Peptide deformylase, here from Bacillota, is the enzyme that removes the formyl group from the N-terminus of newly made bacterial proteins.

Target sequence: MALLKVREIGDPVLRTKAKEIDEVNKKTNELIDNMFETMYAEDGVGLAAPQIGMLKRIAVVDIREGNKVILINPEIIEKEGKAIMEEGCLSIPGETGDVIRAEKIKVKSLNRKGKEVTFLAEGFEARAIQHEIDHLDGILFVDKIIKIAE

Starting binder, a 75-residue minibinder: MRKKVLLFLIRLRGAIKEIEKVIKKIEKVAEAGGEEFDEEKALNLMNGLDFYLKMTFKMYSKSLSKLIKEIKESQ

Here is the predicted structure of the unmutated complex.
Amino acid sequence: MALLKVREIGDPVLRTKAKEIDEVNKKTNELIDNMFETMYAEDGVGLAAPQIGMLKRIAVVDIREGNKVILINPEIIEKEGKAIMEEGCLSIPGETGDVIRAEKIKVKSLNRKGKEVTFLAEGFEARAIQHEIDHLDGILFVDKIIKIAE
Amino acid sequence: MRKKVLLFLIRLRGAIKEIEKVIKKIEKVAEAGGEEFDEEKALNLMNGLDFYLKMTFKMYSKSLSKLIKEIKESQ
Repeated sequence: MALLKVREIGDPVLRTKAKEIDEVNKKTNELIDNMFETMYAEDGVGLAAPQIGMLKRIAVVDIREGNKVILINPEIIEKEGKAIMEEGCLSIPGETGDVIRAEKIKVKSLNRKGKEVTFLAEGFEARAIQHEIDHLDGILFVDKIIKIAE
Repeated sequence: MRKKVLLFLIRLRGAIKEIEKVIKKIEKVAEAGGEEFDEEKALNLMNGLDFYLKMTFKMYSKSLSKLIKEIKESQ
């Protein structure tokens, strides 16, 4: 078990676009395993590789309903609906805010074997996936907090 | 201030809707007629429900307290 250090806002790694990986190998899967363990230890529902200092397009999501989501070179290819919910982030402790996300998404990704898969996500799982994919582009949820002005 | 209150309630209802979805999933597992009760699936969903309840309380209680303070300070 290897717990990784979670980088916090102010670290330039969080604002840098992550690079696609060329192959899924043993080291890739070890990183994914360590990312899940780190996410669980921090009581999170998602973690992206830039948050642990690695500029690779890898992220993990587990909303604790019995299904682990692995994102390798992911792309959201369809979006449907909109919902507003409060978000937080392991890299921005103590901050929360309301963010609009698509309610349903269709995602294309590689799996642990390096094969392309496509799947649907909705609700909180879809929100978590969109949040983690933003991290891969150097986008933090605080960039998307809605502002209520009168 | 009226708009901020209404928007907070919309956001809270959204969170409650996600909790209700998990409850419905658990109900379907528990109410499956003529089939073996899938205890492992129910346990996974119940763990998810526990996490959602704790997360929702932590986030929305804090944001509600902040809104109440803002309303008091604006009067």

The site on the target comprised strand residues A83 to E87 and D98, the helical residue F124, and loops that included D43 to V45, I63 to G66 and the C-terminal tail. All structures and binding effects described here were computed by a prediction model, not measured in a laboratory. Each step edited the best design so far, called the parent.

## Step 1: F51A

F51A, in the binder's second helix, was predicted to destabilize the complex. Alanine removed a large aromatic surface, but neither the starting design nor the variant could be placed reliably on the target, so no particular contact explained the loss. The edit was dropped.

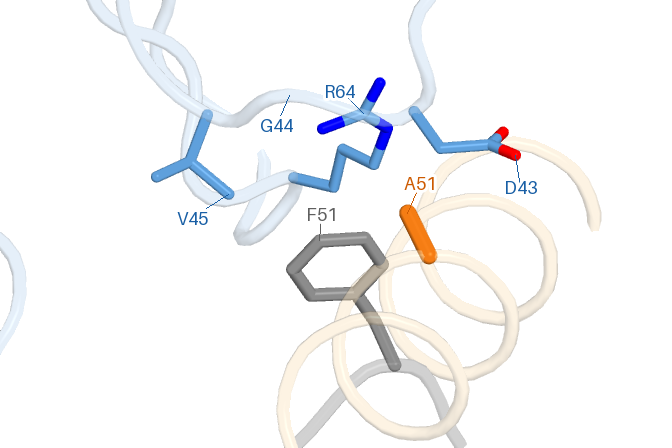
F51A with target D43, G44, V45 and R64, showing the old side chain in gray, the new one in orange and target residues in blue. Dashes in these pictures mark polar contacts in a single prediction; only those that persist from model to model count as bonds in the text.

## Step 2: E18D

In the first helix, E18D was expected to reduce affinity and was discarded. Aspartate kept the negative charge on a shorter side chain. With the binding geometry still uncertain, it was unclear whether the lost reach mattered.

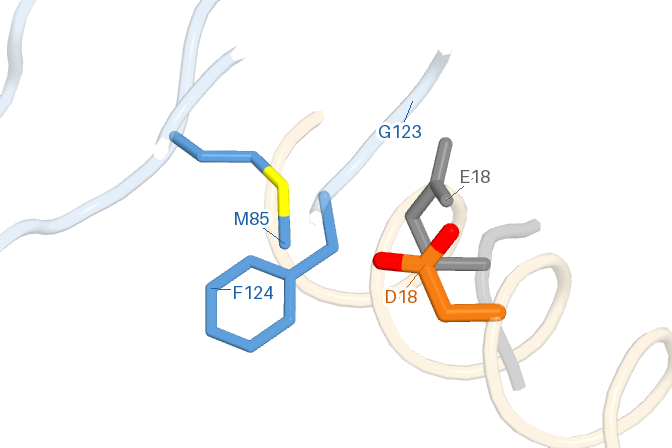
E18D with target M85, G123 and F124.

## Step 3: M1F

M1F, at the binder's N-terminus, was predicted to destabilize the complex. A rigid ring replaced a flexible side chain in a loop, but there were no dependable contacts to interpret. The starting design remained the parent.

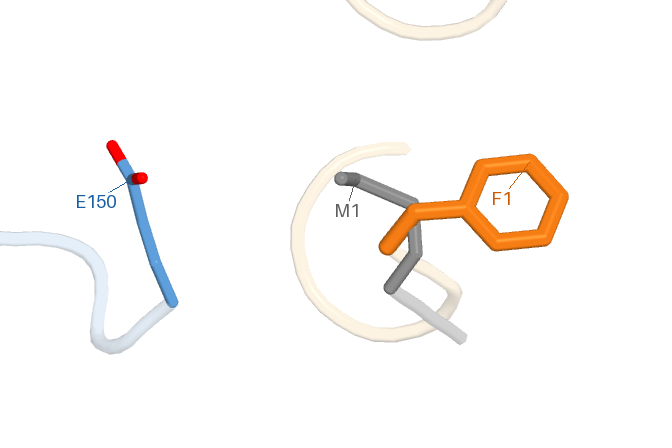
M1F with target E150.

## Step 4: G48D

Reduced affinity was expected from G48D, in the second helix. The edit added bulk and charge where there had been no side chain, although neither design was docked with enough certainty to reveal a clash or repulsion. Glycine stayed.

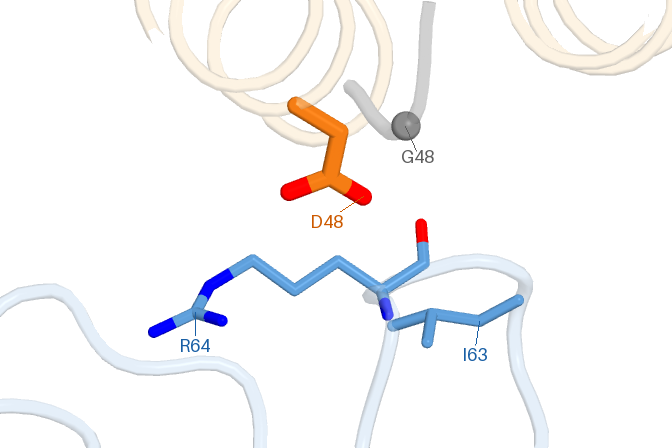
G48D with target I63 and R64.

## Step 5: T56V

T56V, in the second helix, was predicted to stabilize the complex and was carried forward. The binder now had a credible placement, yet V56 made no consistent contact with the target. Exchanging a hydroxyl for a methyl group may have improved the binder's own packing and helped the interface indirectly.

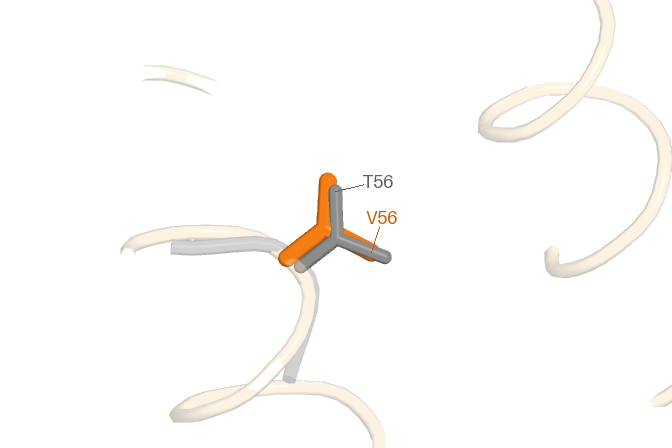
T56V, with no target residue near enough to be drawn.

## Step 6: Y60I

Further along the same helix, Y60I was expected to enhance affinity, and the variant became the parent. Tyrosine had rested against target E86 and hydrogen-bonded to its backbone, whereas isoleucine only grazed that residue. Meanwhile, binder R11 shifted its packing from target I84 and D98 to E86. That rearrangement may have contributed, but the diminished contacts at position 60 did not explain the gain.

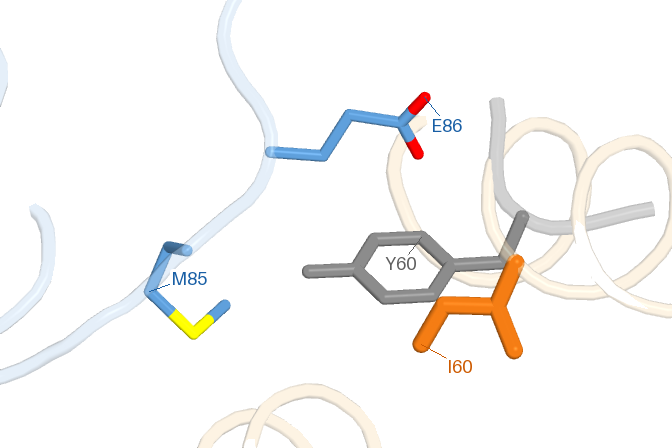
Y60I with target M85 and E86.

## Step 7: N44Y

N44Y, in the second helix, was predicted to destabilize the complex severely. Asparagine had sat against target G66, and with tyrosine the binder no longer had a reliable placement. Contact with a glycine implies a close approach to the target's backbone, which may have left too little room for an aromatic ring. The edit was rejected.

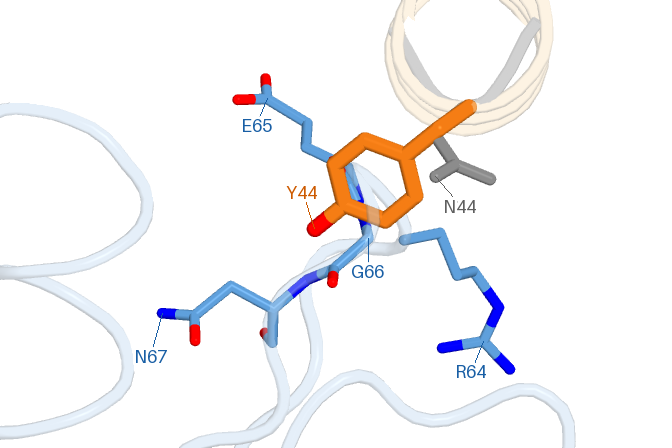
The N44Y variant laid onto the parent's pose, with target R64, E65, G66 and N67.

## Step 8: K25R

K25R, in the first helix, left predicted affinity essentially unchanged. Lysine and arginine each formed a salt bridge with target E65, suggesting that either positive group could serve this acidic loop residue. The parent kept K25.

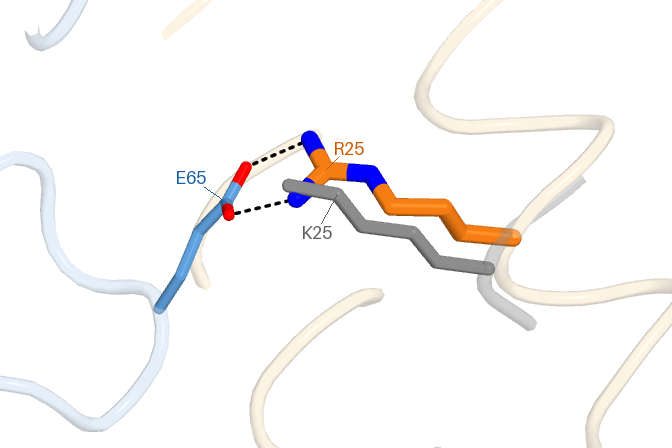
K25R with target E65.

## Step 9: F51W + Y52Q

Together, F51W + Y52Q in the second helix were expected to reduce affinity. Binder F51 had lain against target V45 and R64. Tryptophan kept those contacts, reached target F124 and added a hydrogen bond to the backbone of target D43. Next door, binder Y52 had touched target M85 and F124, while glutamine retained only F124.

Binder M55 also lost its contact with target F124, and binder R11 regained one with target D98. Poorer hydrophobic packing around target M85 and F124 may have outweighed the additions, though the two edits could not be judged separately. Neither was kept.

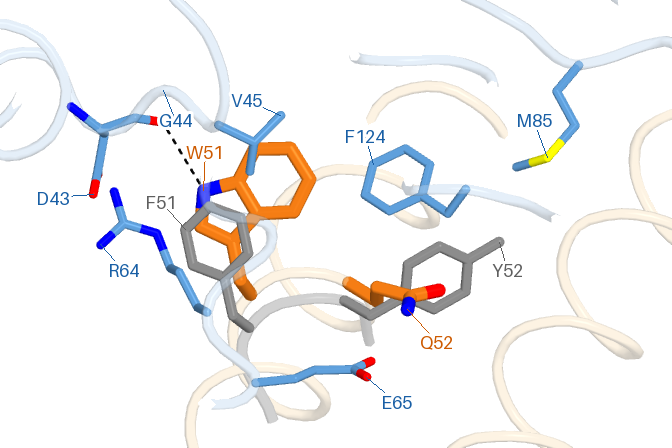
F51W + Y52Q with target residues including D43, V45, R64, M85 and F124.

## Step 10: S63Y

S63Y, in the second helix, was predicted to destabilize the complex. The serine had hydrogen-bonded to target E86, but tyrosine found no lasting partner on the target. Both carry a hydroxyl, but tyrosine probably held it too far from the helix to make the same bond. S63 was retained.

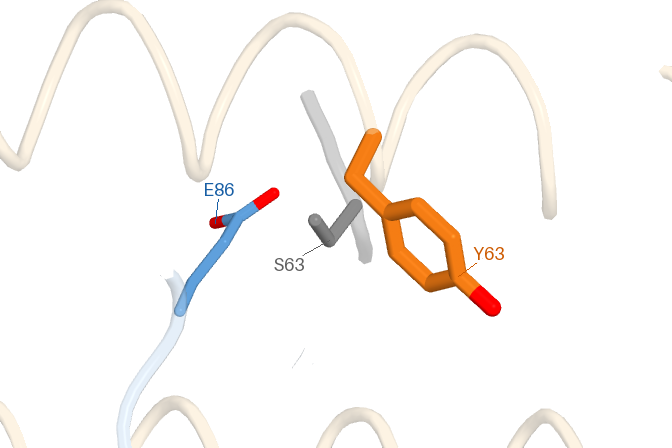
S63Y with target E86.

## Step 11: K4R

No appreciable change in affinity was expected from K4R, early in the first helix. Both side chains lay against I148 and E150 in the target's tail, but only lysine formed a salt bridge with E150. That bridge therefore seemed to contribute little, as is common for charge pairs near a chain end. The parent was unchanged.

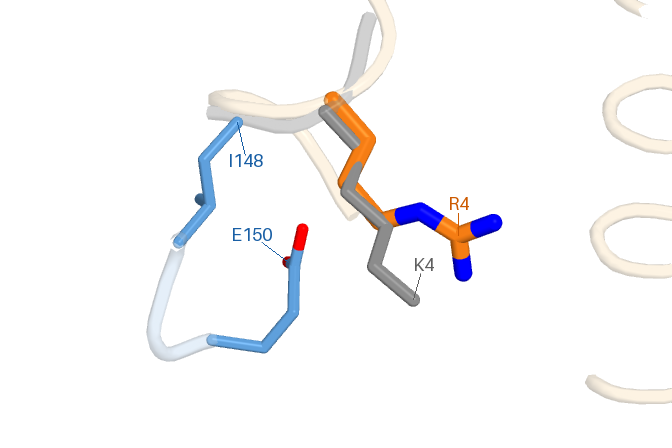
K4R with target I148 and E150.

## Step 12: G14N

G14N, in the first helix, was predicted to stabilize the complex and was adopted. Glycine had made no persistent target contact, whereas asparagine hydrogen-bonded to the backbone of target I84. A side-chain amide suits the exposed backbone groups of a strand, and replacing glycine may also have steadied the helix. Elsewhere, binder R11 gained packing against target D98, and binder K21 lost a salt bridge with target E103.

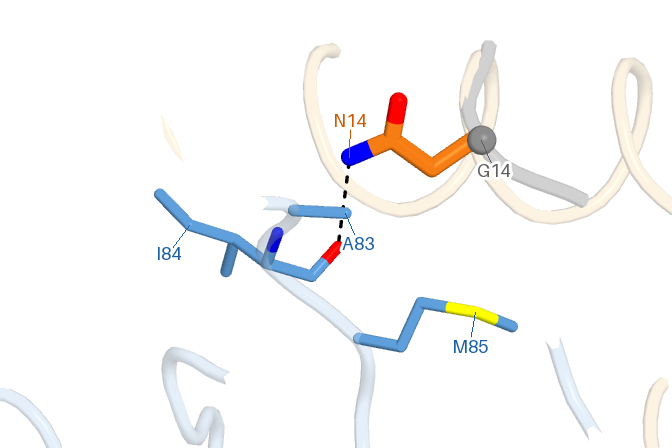
G14N with target A83, I84 and M85.

## Step 13: R11S

One helical turn away, R11S was expected to enhance affinity. Arginine had lain against target E86 and D98 and formed salt bridges with both. Serine instead made hydrogen bonds to the backbone of E86 and to D98, while binder M59 gained contact with target T96.

The small side chain may have let the helix settle more snugly against the strands. Salt bridges also carry costs, since charged groups must shed water and a long side chain must give up its mobility. The variant became the parent.

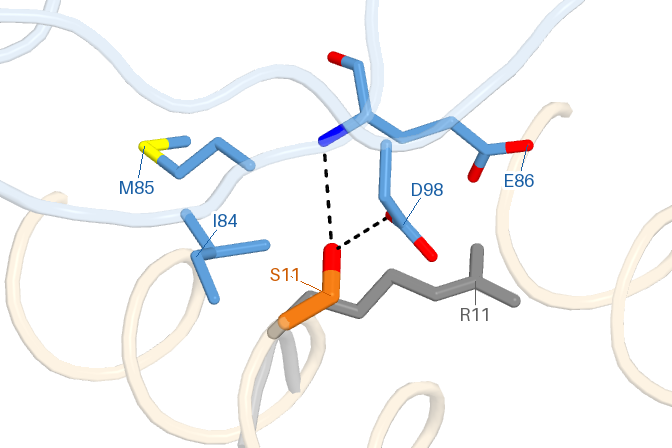
R11S with target I84, M85, E86 and D98.

## Step 14: L45V + F51M

The second-helix pair L45V + F51M was predicted to destabilize the complex. Leucine had packed against target E65, which the shorter valine scarcely reached. Methionine kept the contacts of binder F51 with target V45 and R64, lost D43, and added I63 and F124. Binder N44 also picked up target E65, and binder Y52 picked up target M85.

The added contacts evidently did not compensate. Valine's shorter reach, its weaker preference for helices and the loss of the ring at position 51 were all plausible causes. Both edits were dropped.

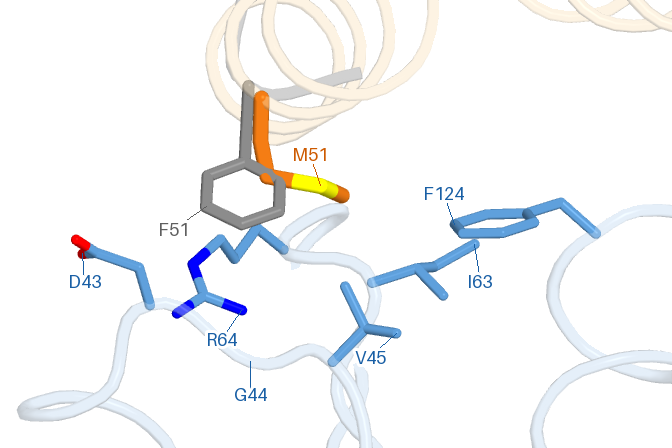
F51M with target D43, G44, V45, I63, R64 and F124.

## Step 15: E18K + K25D

E18K + K25D reversed two charges on the first helix and was expected to reduce affinity sharply. Binder E18 had nestled against target M85, G123 and F124 and hydrogen-bonded to the backbone of F124. Lysine left that patch and paired with target E65, the former salt-bridge partner of binder K25, while D25 had no stable target contact. Packing was also lost between binder N14 and target M85, and between binder L45 and target E65.

Unlike glutamate, a lysine side chain cannot accept a hydrogen bond from a backbone NH, and aspartate would tend to repel target E65. Either edit could have done the damage, and neither was carried forward.

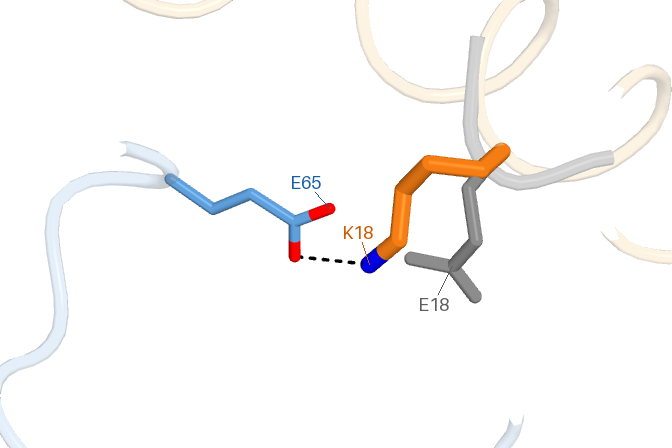
E18K with target E65, showing the old binder laid onto the new pose.

## Step 16: Y52V + S63K

Destabilization of the complex was predicted for Y52V + S63K, both in the second helix. Valine still touched target F124, as tyrosine had, though it offered less surface. Lysine gave up serine's hydrogen bond to target E86 and only brushed E86 and D98, forming no salt bridge despite their opposite charge. Binder M59 also lost target T96. The missing hydrogen bond echoed step 10, but the smaller side chain at position 52 may have shared the blame. The parent stood.

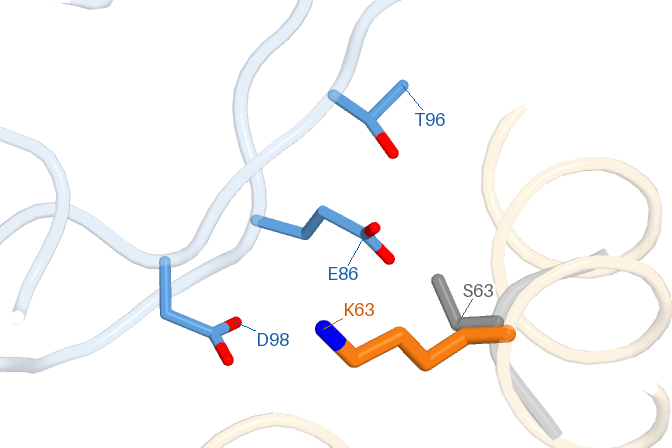
S63K with target E86, T96 and D98.

## Step 17: F51R

F51R was expected to reduce affinity and was not kept. Arginine preserved phenylalanine's packing against target D43, V45 and R64, and added both a salt bridge to D43 and a hydrogen bond to its backbone. However, it also brought a positive charge close to target R64. That repulsion, along with the cost of placing a charge beside the nonpolar V45, probably outweighed the new bonds.

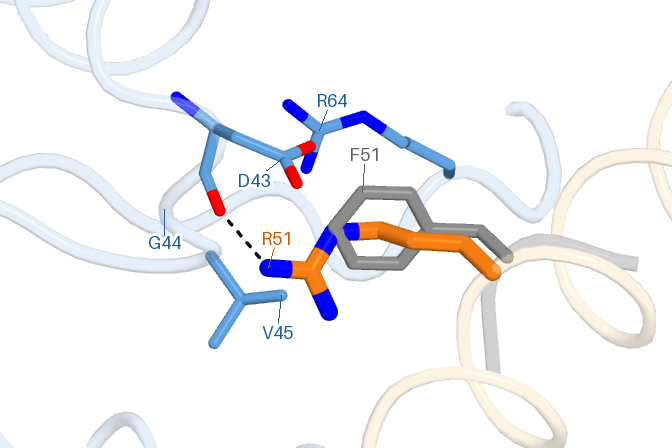
F51R with target D43, G44, V45 and R64.

## Step 18: K3H

K3H, near the start of the first helix, made little difference to the predicted stability of the complex. Both residues leaned on target I148, a contact that apparently did not require lysine's charge. K3 stayed in the parent.

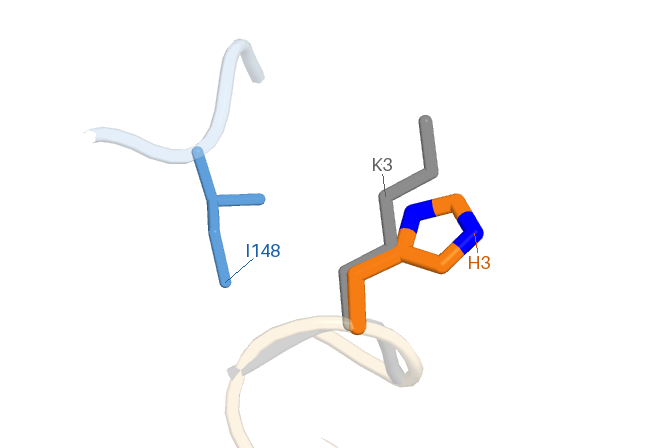
K3H with target I148.

## Step 19: V22A + I60Y

V22A + I60Y, one edit in each helix, was predicted to stabilize the complex, and both were kept. Binder position 22 made only glancing contact with target E65 before and after. The restored Y60 again packed against target E86 and hydrogen-bonded to its backbone, and binder K4 regained its salt bridge with target E150.

Removing this same tyrosine had been favored in step 6. Its value may have changed once binder S11 and N14 engaged the same target strand, or V22A may have supplied the gain, since alanine favors helices. The paired edits left this unresolved.

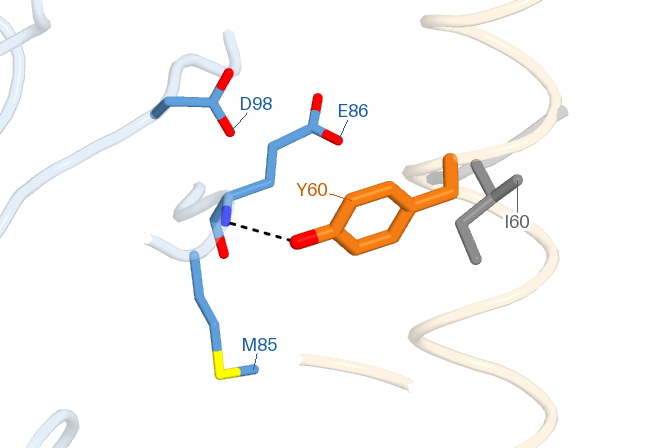
I60Y with target M85, E86 and D98.

## The resulting design

The step 19 variant was the best overall, with a confidently modelled interface and far better predicted binding than the start. It carried R11S + G14N + V22A + T56V, position 60 having returned to tyrosine.

Final sequence: MRKKVLLFLISLRNAIKEIEKAIKKIEKVAEAGGEEFDEEKALNLMNGLDFYLKMVFKMYSKSLSKLIKEIKESQ

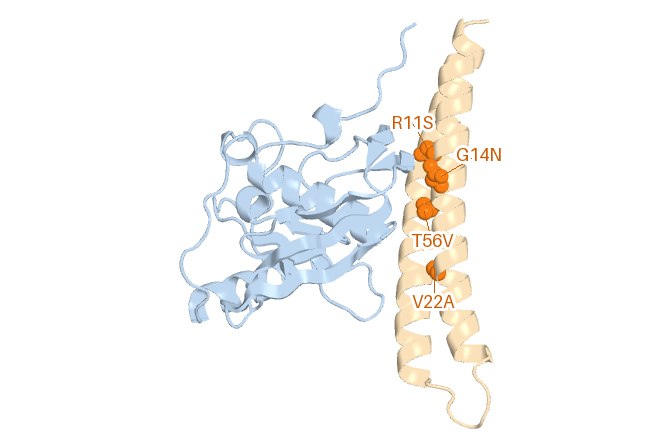
The final complex, with the target in pale blue, the binder in pale orange and side chains that differ from the start as orange spheres.

## What the target wanted from a binder

Along the target's strands, the predictions favored compact polar side chains that could hydrogen-bond to the backbone. Binder S11 did so at target E86 while also bonding to D98, and binder N14 did so at target I84. Binder Y60 and S63 added hydrogen bonds at target E86, although the evidence for tyrosine was mixed. Nonpolar packing surrounded these bonds, from binder L7 and I10 on target I84 and binder M59 on target E86, E87 and T96, but those binder positions were never varied.

Around target F124, the favored design used binder E18 for a hydrogen bond to the backbone, and Y52 and M55 for packing. Phenylalanine at binder position 51 fitted against target D43, V45 and R64, and every variant that replaced it was predicted to bind less well. The target's R64 to G66 loop was met by binder N44, L45 and G48 and by a positive residue at position 25, either lysine or arginine. Valine was preferred to threonine at binder position 56, outside the interface, while positions 3 and 4 tolerated the edits tried beside the target's tail.

The predictions argued most strongly against a bulky ring at binder position 44 and the paired charge reversal at 18 and 25. They also disfavored aspartate at 18 or 48, long side chains at 11 or 63, and a positive charge at 51 beside target R64. Overall, side-chain fit and hydrogen bonds along the target's strands were better guides to predicted affinity than additional salt bridges.